The target is the acyl carrier protein from a Pseudomonadota bacterium.

Target sequence: MIAIEQVLEVLAESLPLPETTYEMGEQAPLLGTIPELDSMAITGIIAGLEKNFGVVFDEEDLDAKAFQTVGILRDLIASKMESRP

Starting binder: SELEEILRYAYEPMEEGDPFLPVIYVRAFTRLVVALGLEDKVDELVDEFVDELGTNLSPEEKEEFKDKIKKLAKKFLNQ

In silico complex, binder last:
Amino acid sequence: MIAIEQVLEVLAESLPLPETTYEMGEQAPLLGTIPELDSMAITGIIAGLEKNFGVVFDEEDLDAKAFQTVGILRDLIASKMESRP
Amino acid sequence: SELEEILRYAYEPMEEGDPFLPVIYVRAFTRLVVALGLEDKVDELVDEFVDELGTNLSPEEKEEFKDKIKKLAKKFLNQ
Repeated sequence: MIAIEQVLEVLAESLPLPETTYEMGEQAPLLGTIPELDSMAITGIIAGLEKNFGVVFDEEDLDAKAFQTVGILRDLIASKMESRP
Repeated sequence: SELEEILRYAYEPMEEGDPFLPVIYVRAFTRLVVALGLEDKVDELVDEFVDELGTNLSPEEKEEFKDKIKKLAKKFLNQ
């Protein structure tokens, strides 16, 4: 299981995270609640996650629902890591 | 072309200020450009396809759209 802190570290490289994000952990909301989460930040996050976790997201993986909370995003990453050959 | 179609689908969400959908379409565009061996021509391709879009964009609005697409695409190309 990937630690939430690992995901948060990658997110923080592209996005200033409010303290409430760290406090809420896996239930922390992302898309729609952080004004700095614009197209450039999302792009950097996708690239950063692929690089740091060694995964490649398919188009079907990249859904706004996957970015609703840190926990959902962590679960997507874990799923992609498990399905690698 | 399929490249032009992807960029056409990116326009409306980007104009509406959607932070997410334009990223998805530009990523798909970028991956196809790489698959075709055209990554050194991304700026030219974006310029050509945006200029050919049948929209009511002013020259200034077309340049803004091109700039946004190029910035996102280059982020994906540099990974």

Every structure and binding outcome here is a computed prediction, with no measured affinity behind it.

Round 1. Rate the binder mutations P22G+F76M against the starting design: helps, hurts, or neutral?

Prediction: Hurts. On binder helix 2, P22 only grazes target S39, while F76 on helix 4 rests against target T43 and I46. The variant cannot be placed reliably. Losing the aromatic ring may cost packing, but the flexible glycine could also be responsible.

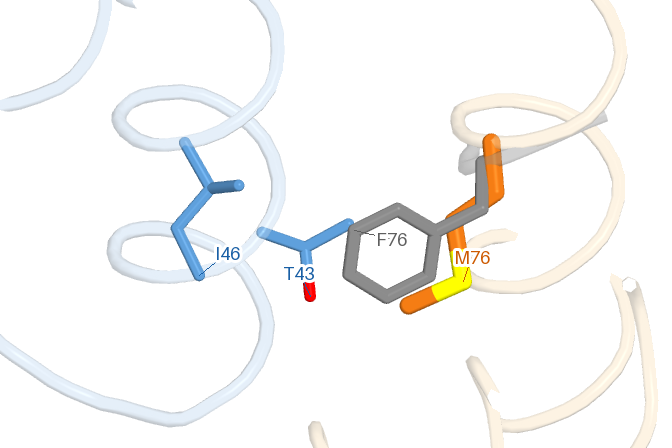
F76M beside target T43 and I46, with the old side chain gray, the new one orange and target residues blue. Each close-up shows one of several predicted models, with close polar atoms joined by dashes; the discussion ignores those that don't recur across predictions.

Round 2. Does F20L+R27S compromise binding relative to the best design so far?

Prediction: Yes, severely. On binder helix 2, F20 lies against target I42, L62, D63, A64 and F67. Binder R27 forms a salt bridge with target E50, hydrogen-bonds to the F57 backbone and touches L62. No dependable binding arrangement emerges. Serine lacks arginine's reach and charge, a plausible cause, though this pair cannot establish it.

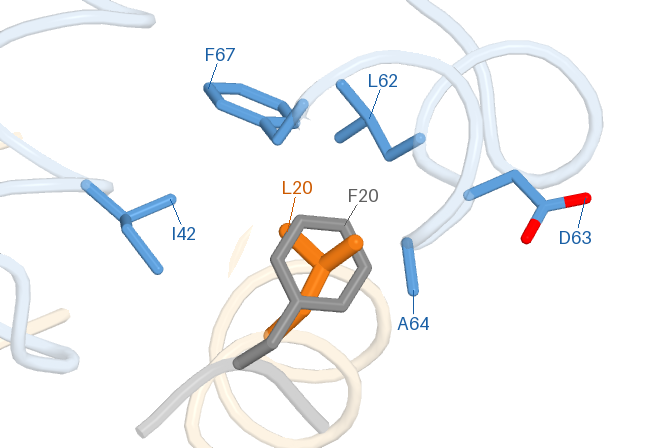
F20L with target I42, L62, D63, A64 and F67.

Round 3. How does P22A+K71F look for binding?

Prediction: Poor; binding deteriorates. Binder P22 and K71, the latter on helix 4, only brush target S39 and M40, respectively. The variant's placement is uncertain, and such faint contacts do not explain why.

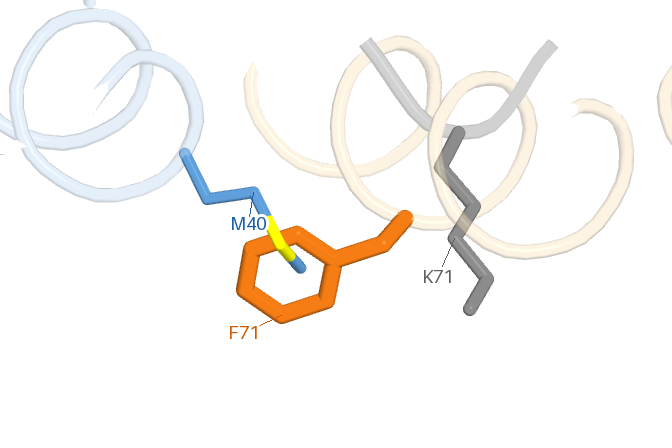
K71F near target M40.

Round 4. Does F20L+I24V sacrifice binding strength?

Prediction: No, strength improves, and both mutations are carried forward. Binder L20 keeps target I42, D63 and F67 but gives up L62 and A64, while V24 on helix 2 still meets L62. The binder's loop residue P19 gains target L31 and I42. Smaller hydrophobic side chains may let this region settle closer, and R27S becomes the likelier culprit in round 2.

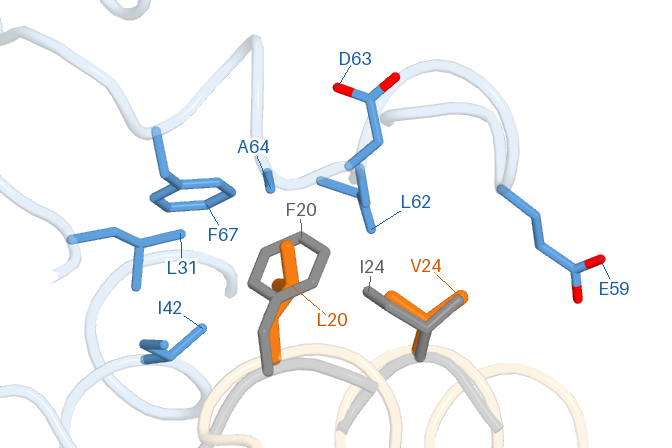
F20L+I24V with target L31, I42, E59, L62, D63, A64 and F67.

Round 5. Rate A28V+R31P: helps, hurts, or neutral?

Prediction: Hurts badly. On binder helix 2, A28 sits against target E59, and R31 just reaches V56. The variant finds no reliable position. Proline may disrupt the helix, and valine may crowd the space that alanine fills.

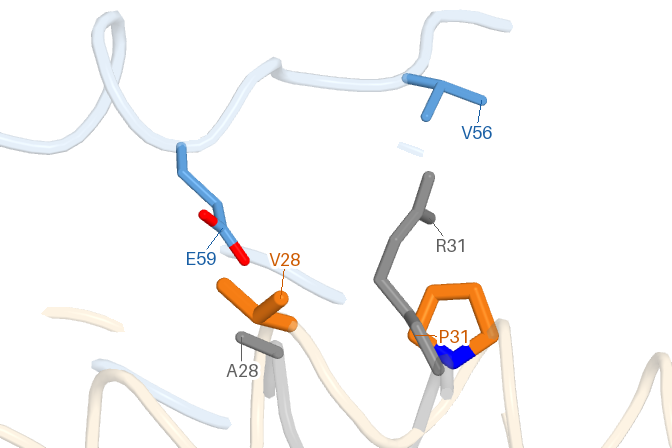
A28V+R31P laid onto the earlier design's pose, near target V56 and E59.

Round 6. Does P22Q+K75R compromise binding?

Prediction: Yes, it does. Binder Q22 skims target S39 as proline did. On helix 4, binder K75 touches target M40 and T43, but arginine keeps only T43. Binder P19 now leans on target S39, losing its backbone hydrogen bond there and its contact with L31.

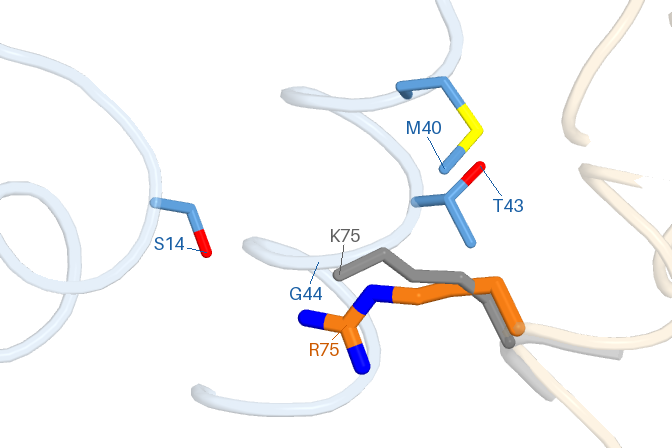
K75R with target S14, M40, T43 and G44.

Round 7. How does P19I look for binding?

Prediction: Very poor; binding deteriorates sharply. Binder P19 nestles against target L31, D38 and I42, and its backbone hydrogen-bonds to S39. With isoleucine, the complex is no longer modelled with confidence. Both residues are nonpolar, so proline's rigid ring probably matters for shaping the loop.

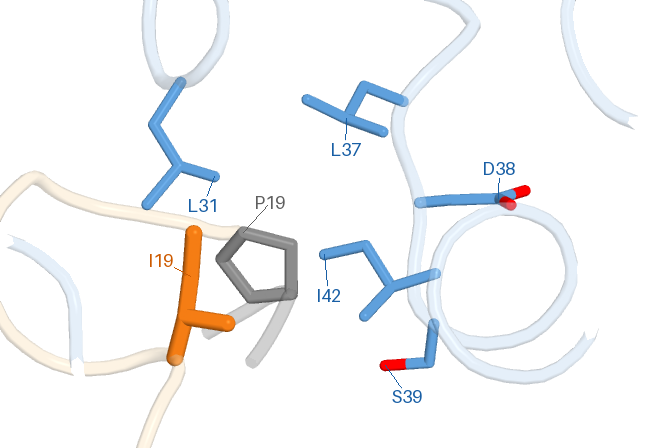
P19I laid onto the earlier design's pose, with target L31, L37, D38, S39 and I42.

Round 8. Does P22L sacrifice binding strength?

Prediction: No, strength is roughly preserved, and the best design so far stands. Leucine, like proline, hardly meets target S39. Binder P19 shifts just as in round 6, so that shift alone seems insufficient to explain the earlier decline.

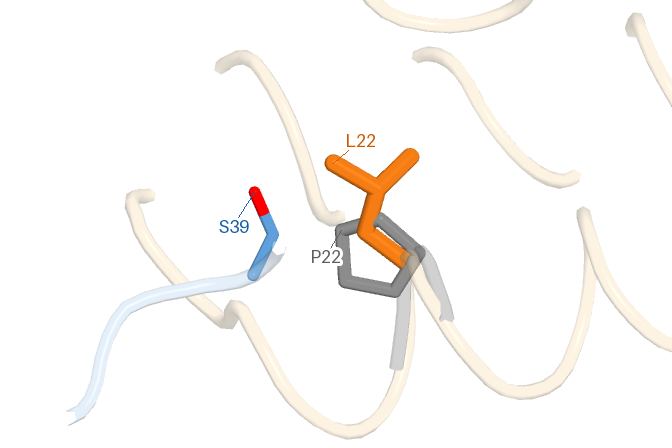
P22L beside target S39.

Round 9. Rate R27K+K75I: helps, hurts, or neutral?

Prediction: Helps, and both are kept. Binder K27 retains arginine's links to target E50, F57 and L62 and adds packing on I46. Binder I75 meets target M40 and T43 as lysine did, with a nonpolar side chain that may suit them better. In the binder loop, D18 gains a backbone hydrogen bond to target S39, while P19 loses I42. Neither mutation can claim the gain alone.

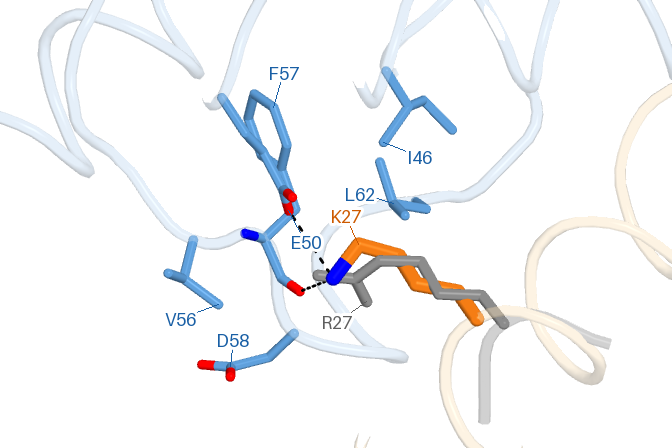
R27K with target I46, E50, V56, F57, D58 and L62.

Round 10. Does L72I compromise binding relative to the best design so far?

Prediction: No, it's an improvement, and it is carried forward. This residue on binder helix 4 trades target S39 and M40 for T43. Binder P19 regains target I42 but loses L31, binder I75 loses M40, and the D18 hydrogen bond disappears. With contacts lost overall, the benefit may come from how isoleucine's branched shape fits against T43.

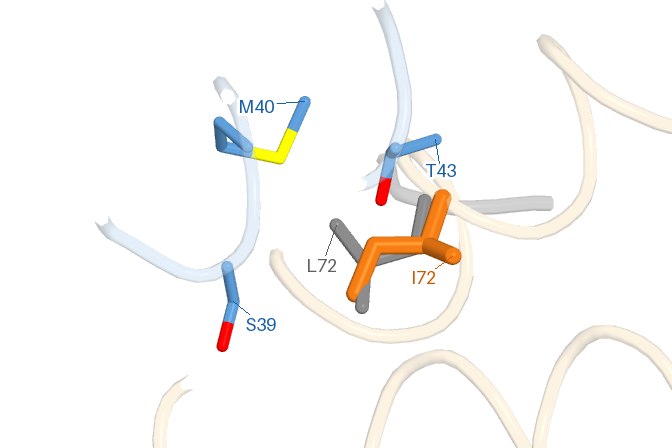
L72I with target S39, M40 and T43.

Round 11. How does R31N+F76Y look for binding?

Prediction: Very poor; binding falls steeply. In the best design so far, binder R31 forms a salt bridge with target E59, whereas the short, neutral asparagine holds no lasting contact. Y76 preserves packing on target T43 and I46, but binder Q79 loses its hydrogen bond to E50. Either polar loss could contribute.

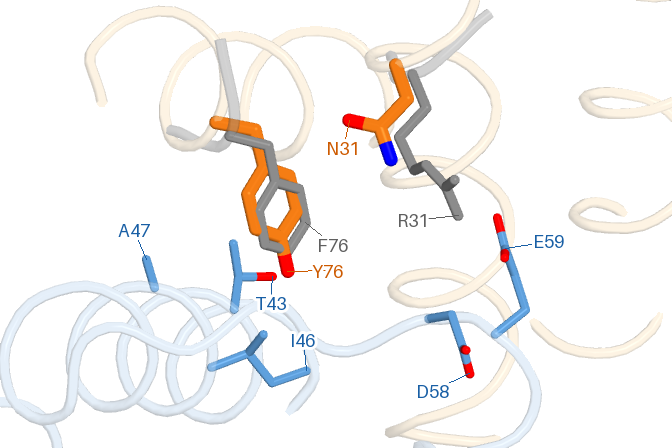
R31N+F76Y with target T43, I46, A47, D58 and E59.

Round 12. Does K71R+Q79N sacrifice binding strength?

Prediction: No, strength stays about level, and the pair is not adopted. Arginine lies against target M40, as binder K71 now does. At the binder's tail, N79 still touches target A47 and swaps the hydrogen bond to E50 for one to the A47 backbone, perhaps an even trade.

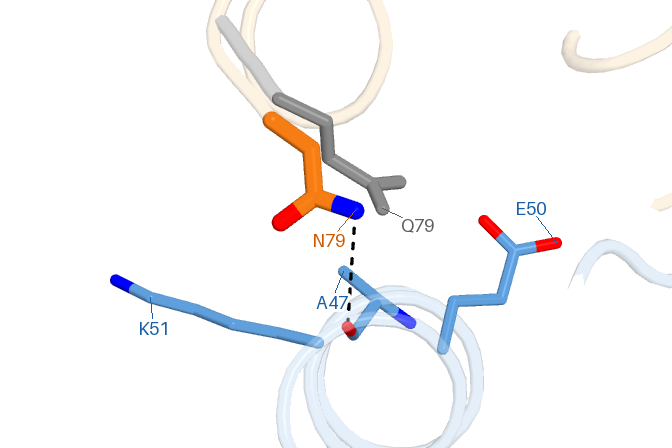
Q79N with target A47, E50 and K51.

Round 13. Rate I72V: helps, hurts, or neutral?

Prediction: Hurts. Valine still meets target T43, so the contacts offer no clear explanation. It shares isoleucine's branching but is one carbon smaller and may fill the space less well.

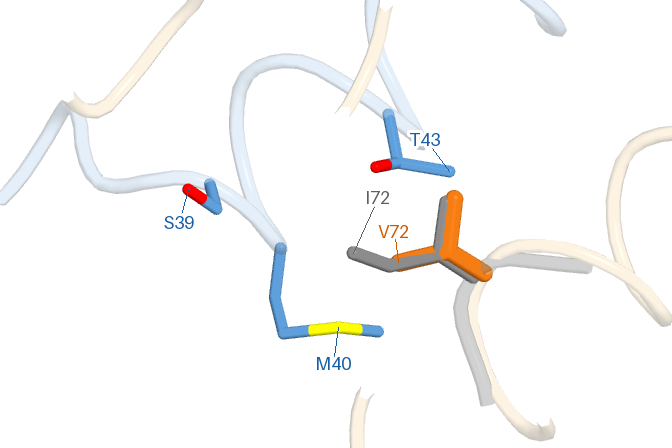
I72V with target S39, M40 and T43.

Round 14. Does V24L+R31N compromise binding?

Prediction: Yes, it weakens it. Binder V24 currently touches target E59 and L62, while leucine keeps only L62. N31 again forfeits the salt bridge. Both mutations loosen the hold on E59, which may account for the decline.

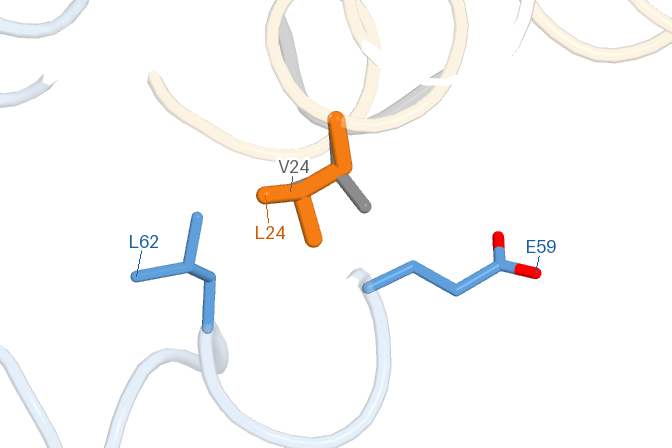
V24L with target E59 and L62.

Round 15. How does L20F+K27Y look for binding?

Prediction: Poor; binding deteriorates. Binder F20 adds target L31, L62 and A64 to leucine's contacts. Y27 packs broadly and hydrogen-bonds to target E50 and the F57 backbone, but cannot form a salt bridge, and binder V24 loses target E59. The added packing may not repay the missing charge, or the two rings may be too bulky.

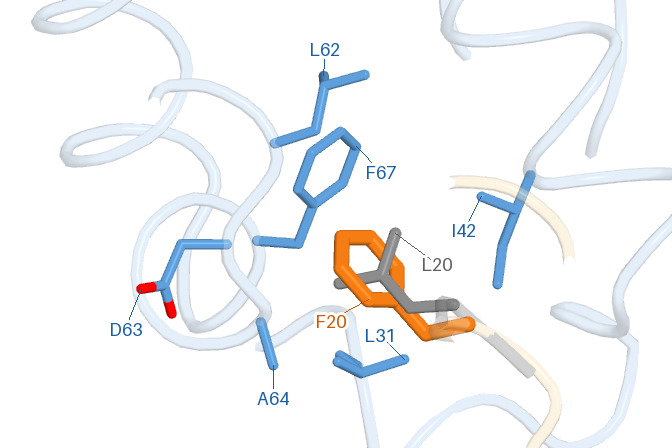
L20F with target L31, I42, L62, D63, A64 and F67.

Round 16. Does R31Q+K71E sacrifice binding strength?

Prediction: Yes, a great deal. Binder Q31 loses the bridge to target E59, and E71 lets go of M40; neither finds a stable partner. Removing two positive charges and adding a negative one probably works against binding to this acidic target.

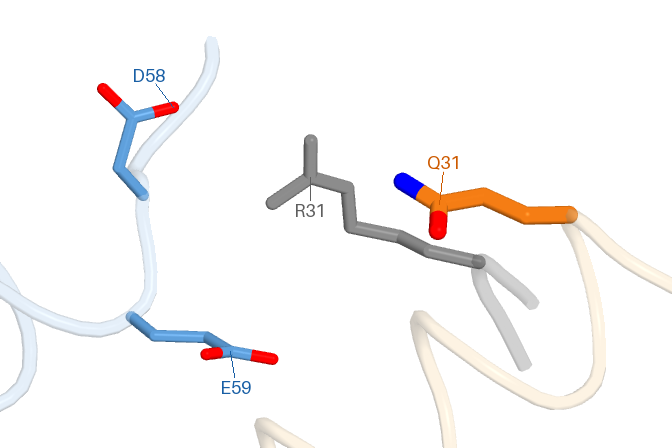
R31Q near target D58 and E59.

Round 17. Rate K27F+Q79W: helps, hurts, or neutral?

Prediction: Hurts badly. Binder F27 lies against target I46, E50, F57 and L62 but makes neither of lysine's polar bonds. W79 abandons target A47 and E50. Although binder L20 gains target A64, E50 is left without either polar partner, a likely cost.

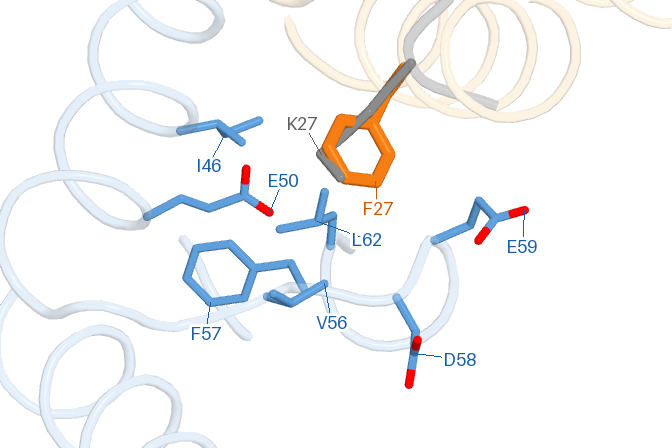
K27F with target I46, E50, V56, F57, D58, E59 and L62.

Round 18. Does V23W compromise binding?

Prediction: Yes, severely. V23 on binder helix 2 fits against target S39, I42 and T43. With tryptophan, no trustworthy arrangement appears, suggesting that the large ring has no room there.

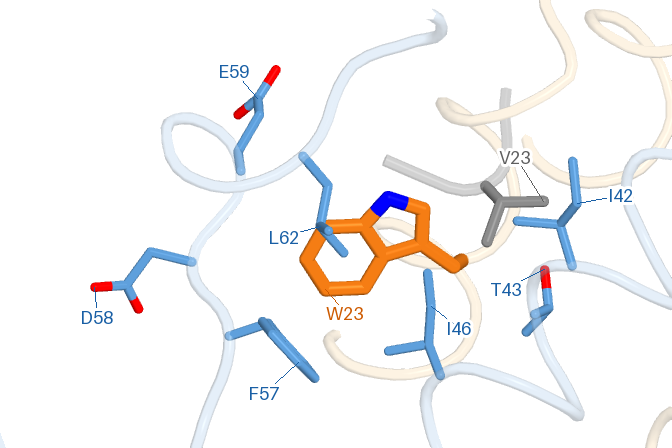
V23W with target I42, T43, I46, F57, D58, E59 and L62.

Round 19. How does D18E+R31M look for binding?

Prediction: Very poor; binding drops sharply. Binder D18 only grazes target S39, while R31 pairs with E59. The variant's position is unresolved. Methionine is long but uncharged, so the missing bridge is a reasonable suspect, though D18E may contribute.

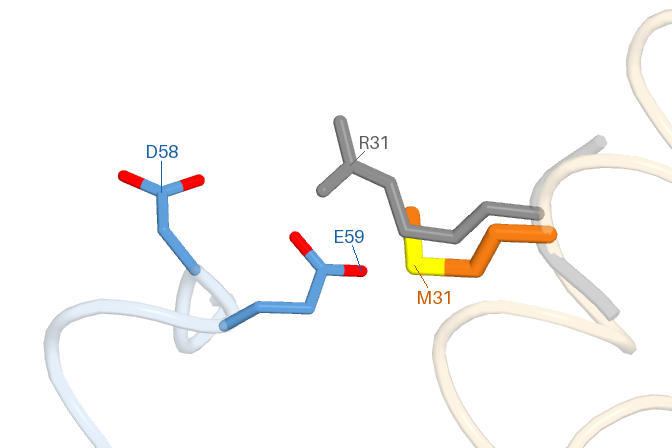
R31M laid onto the earlier design's pose, near target D58 and E59.

The best design overall comes from round 10 and carries F20L+I24V+R27K+L72I+K75I. It is predicted to bind far better than the starting design, with a confidently modelled interface.

Final binder: SELEEILRYAYEPMEEGDPLLPVVYVKAFTRLVVALGLEDKVDELVDEFVDELGTNLSPEEKEEFKDKIKKIAKIFLNQ

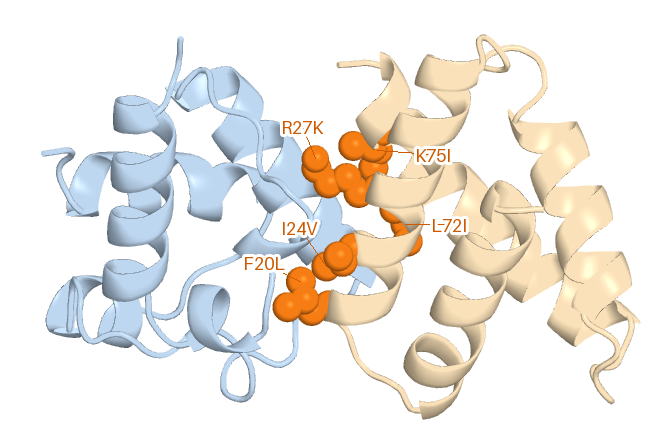
The final complex, with the target pale blue, the binder pale orange and side chains that differ from the start as orange spheres.

Against this target, the predictions favor compact nonpolar side chains flanked by positive charges. Binder P19 supplies a rigid ring beside target D38 and I42 and a backbone hydrogen bond to S39. Binder L20, V23 and V24 cover the patch around target I42, L62 and F67. From helix 4, binder I72, I75 and F76 gather on target T43, with F76 also reaching I46. Isoleucine is favored at 72 over both leucine and valine.

Long, positively charged side chains are favored at binder 27, facing target E50 and the F57 backbone, and at binder 31, facing target E59. Every variant that removes either charge fares worse, although each also carries a second mutation. There is some latitude elsewhere: binder 22 accepts leucine, and 71 and 79 accept arginine and asparagine together.

The predictions argue against isoleucine at binder 19 and tryptophan at 23. Less directly, they discourage aromatic rings at 27, proline at 31 and an acidic residue at 71. They reward fit and matched charge more than additional contacts.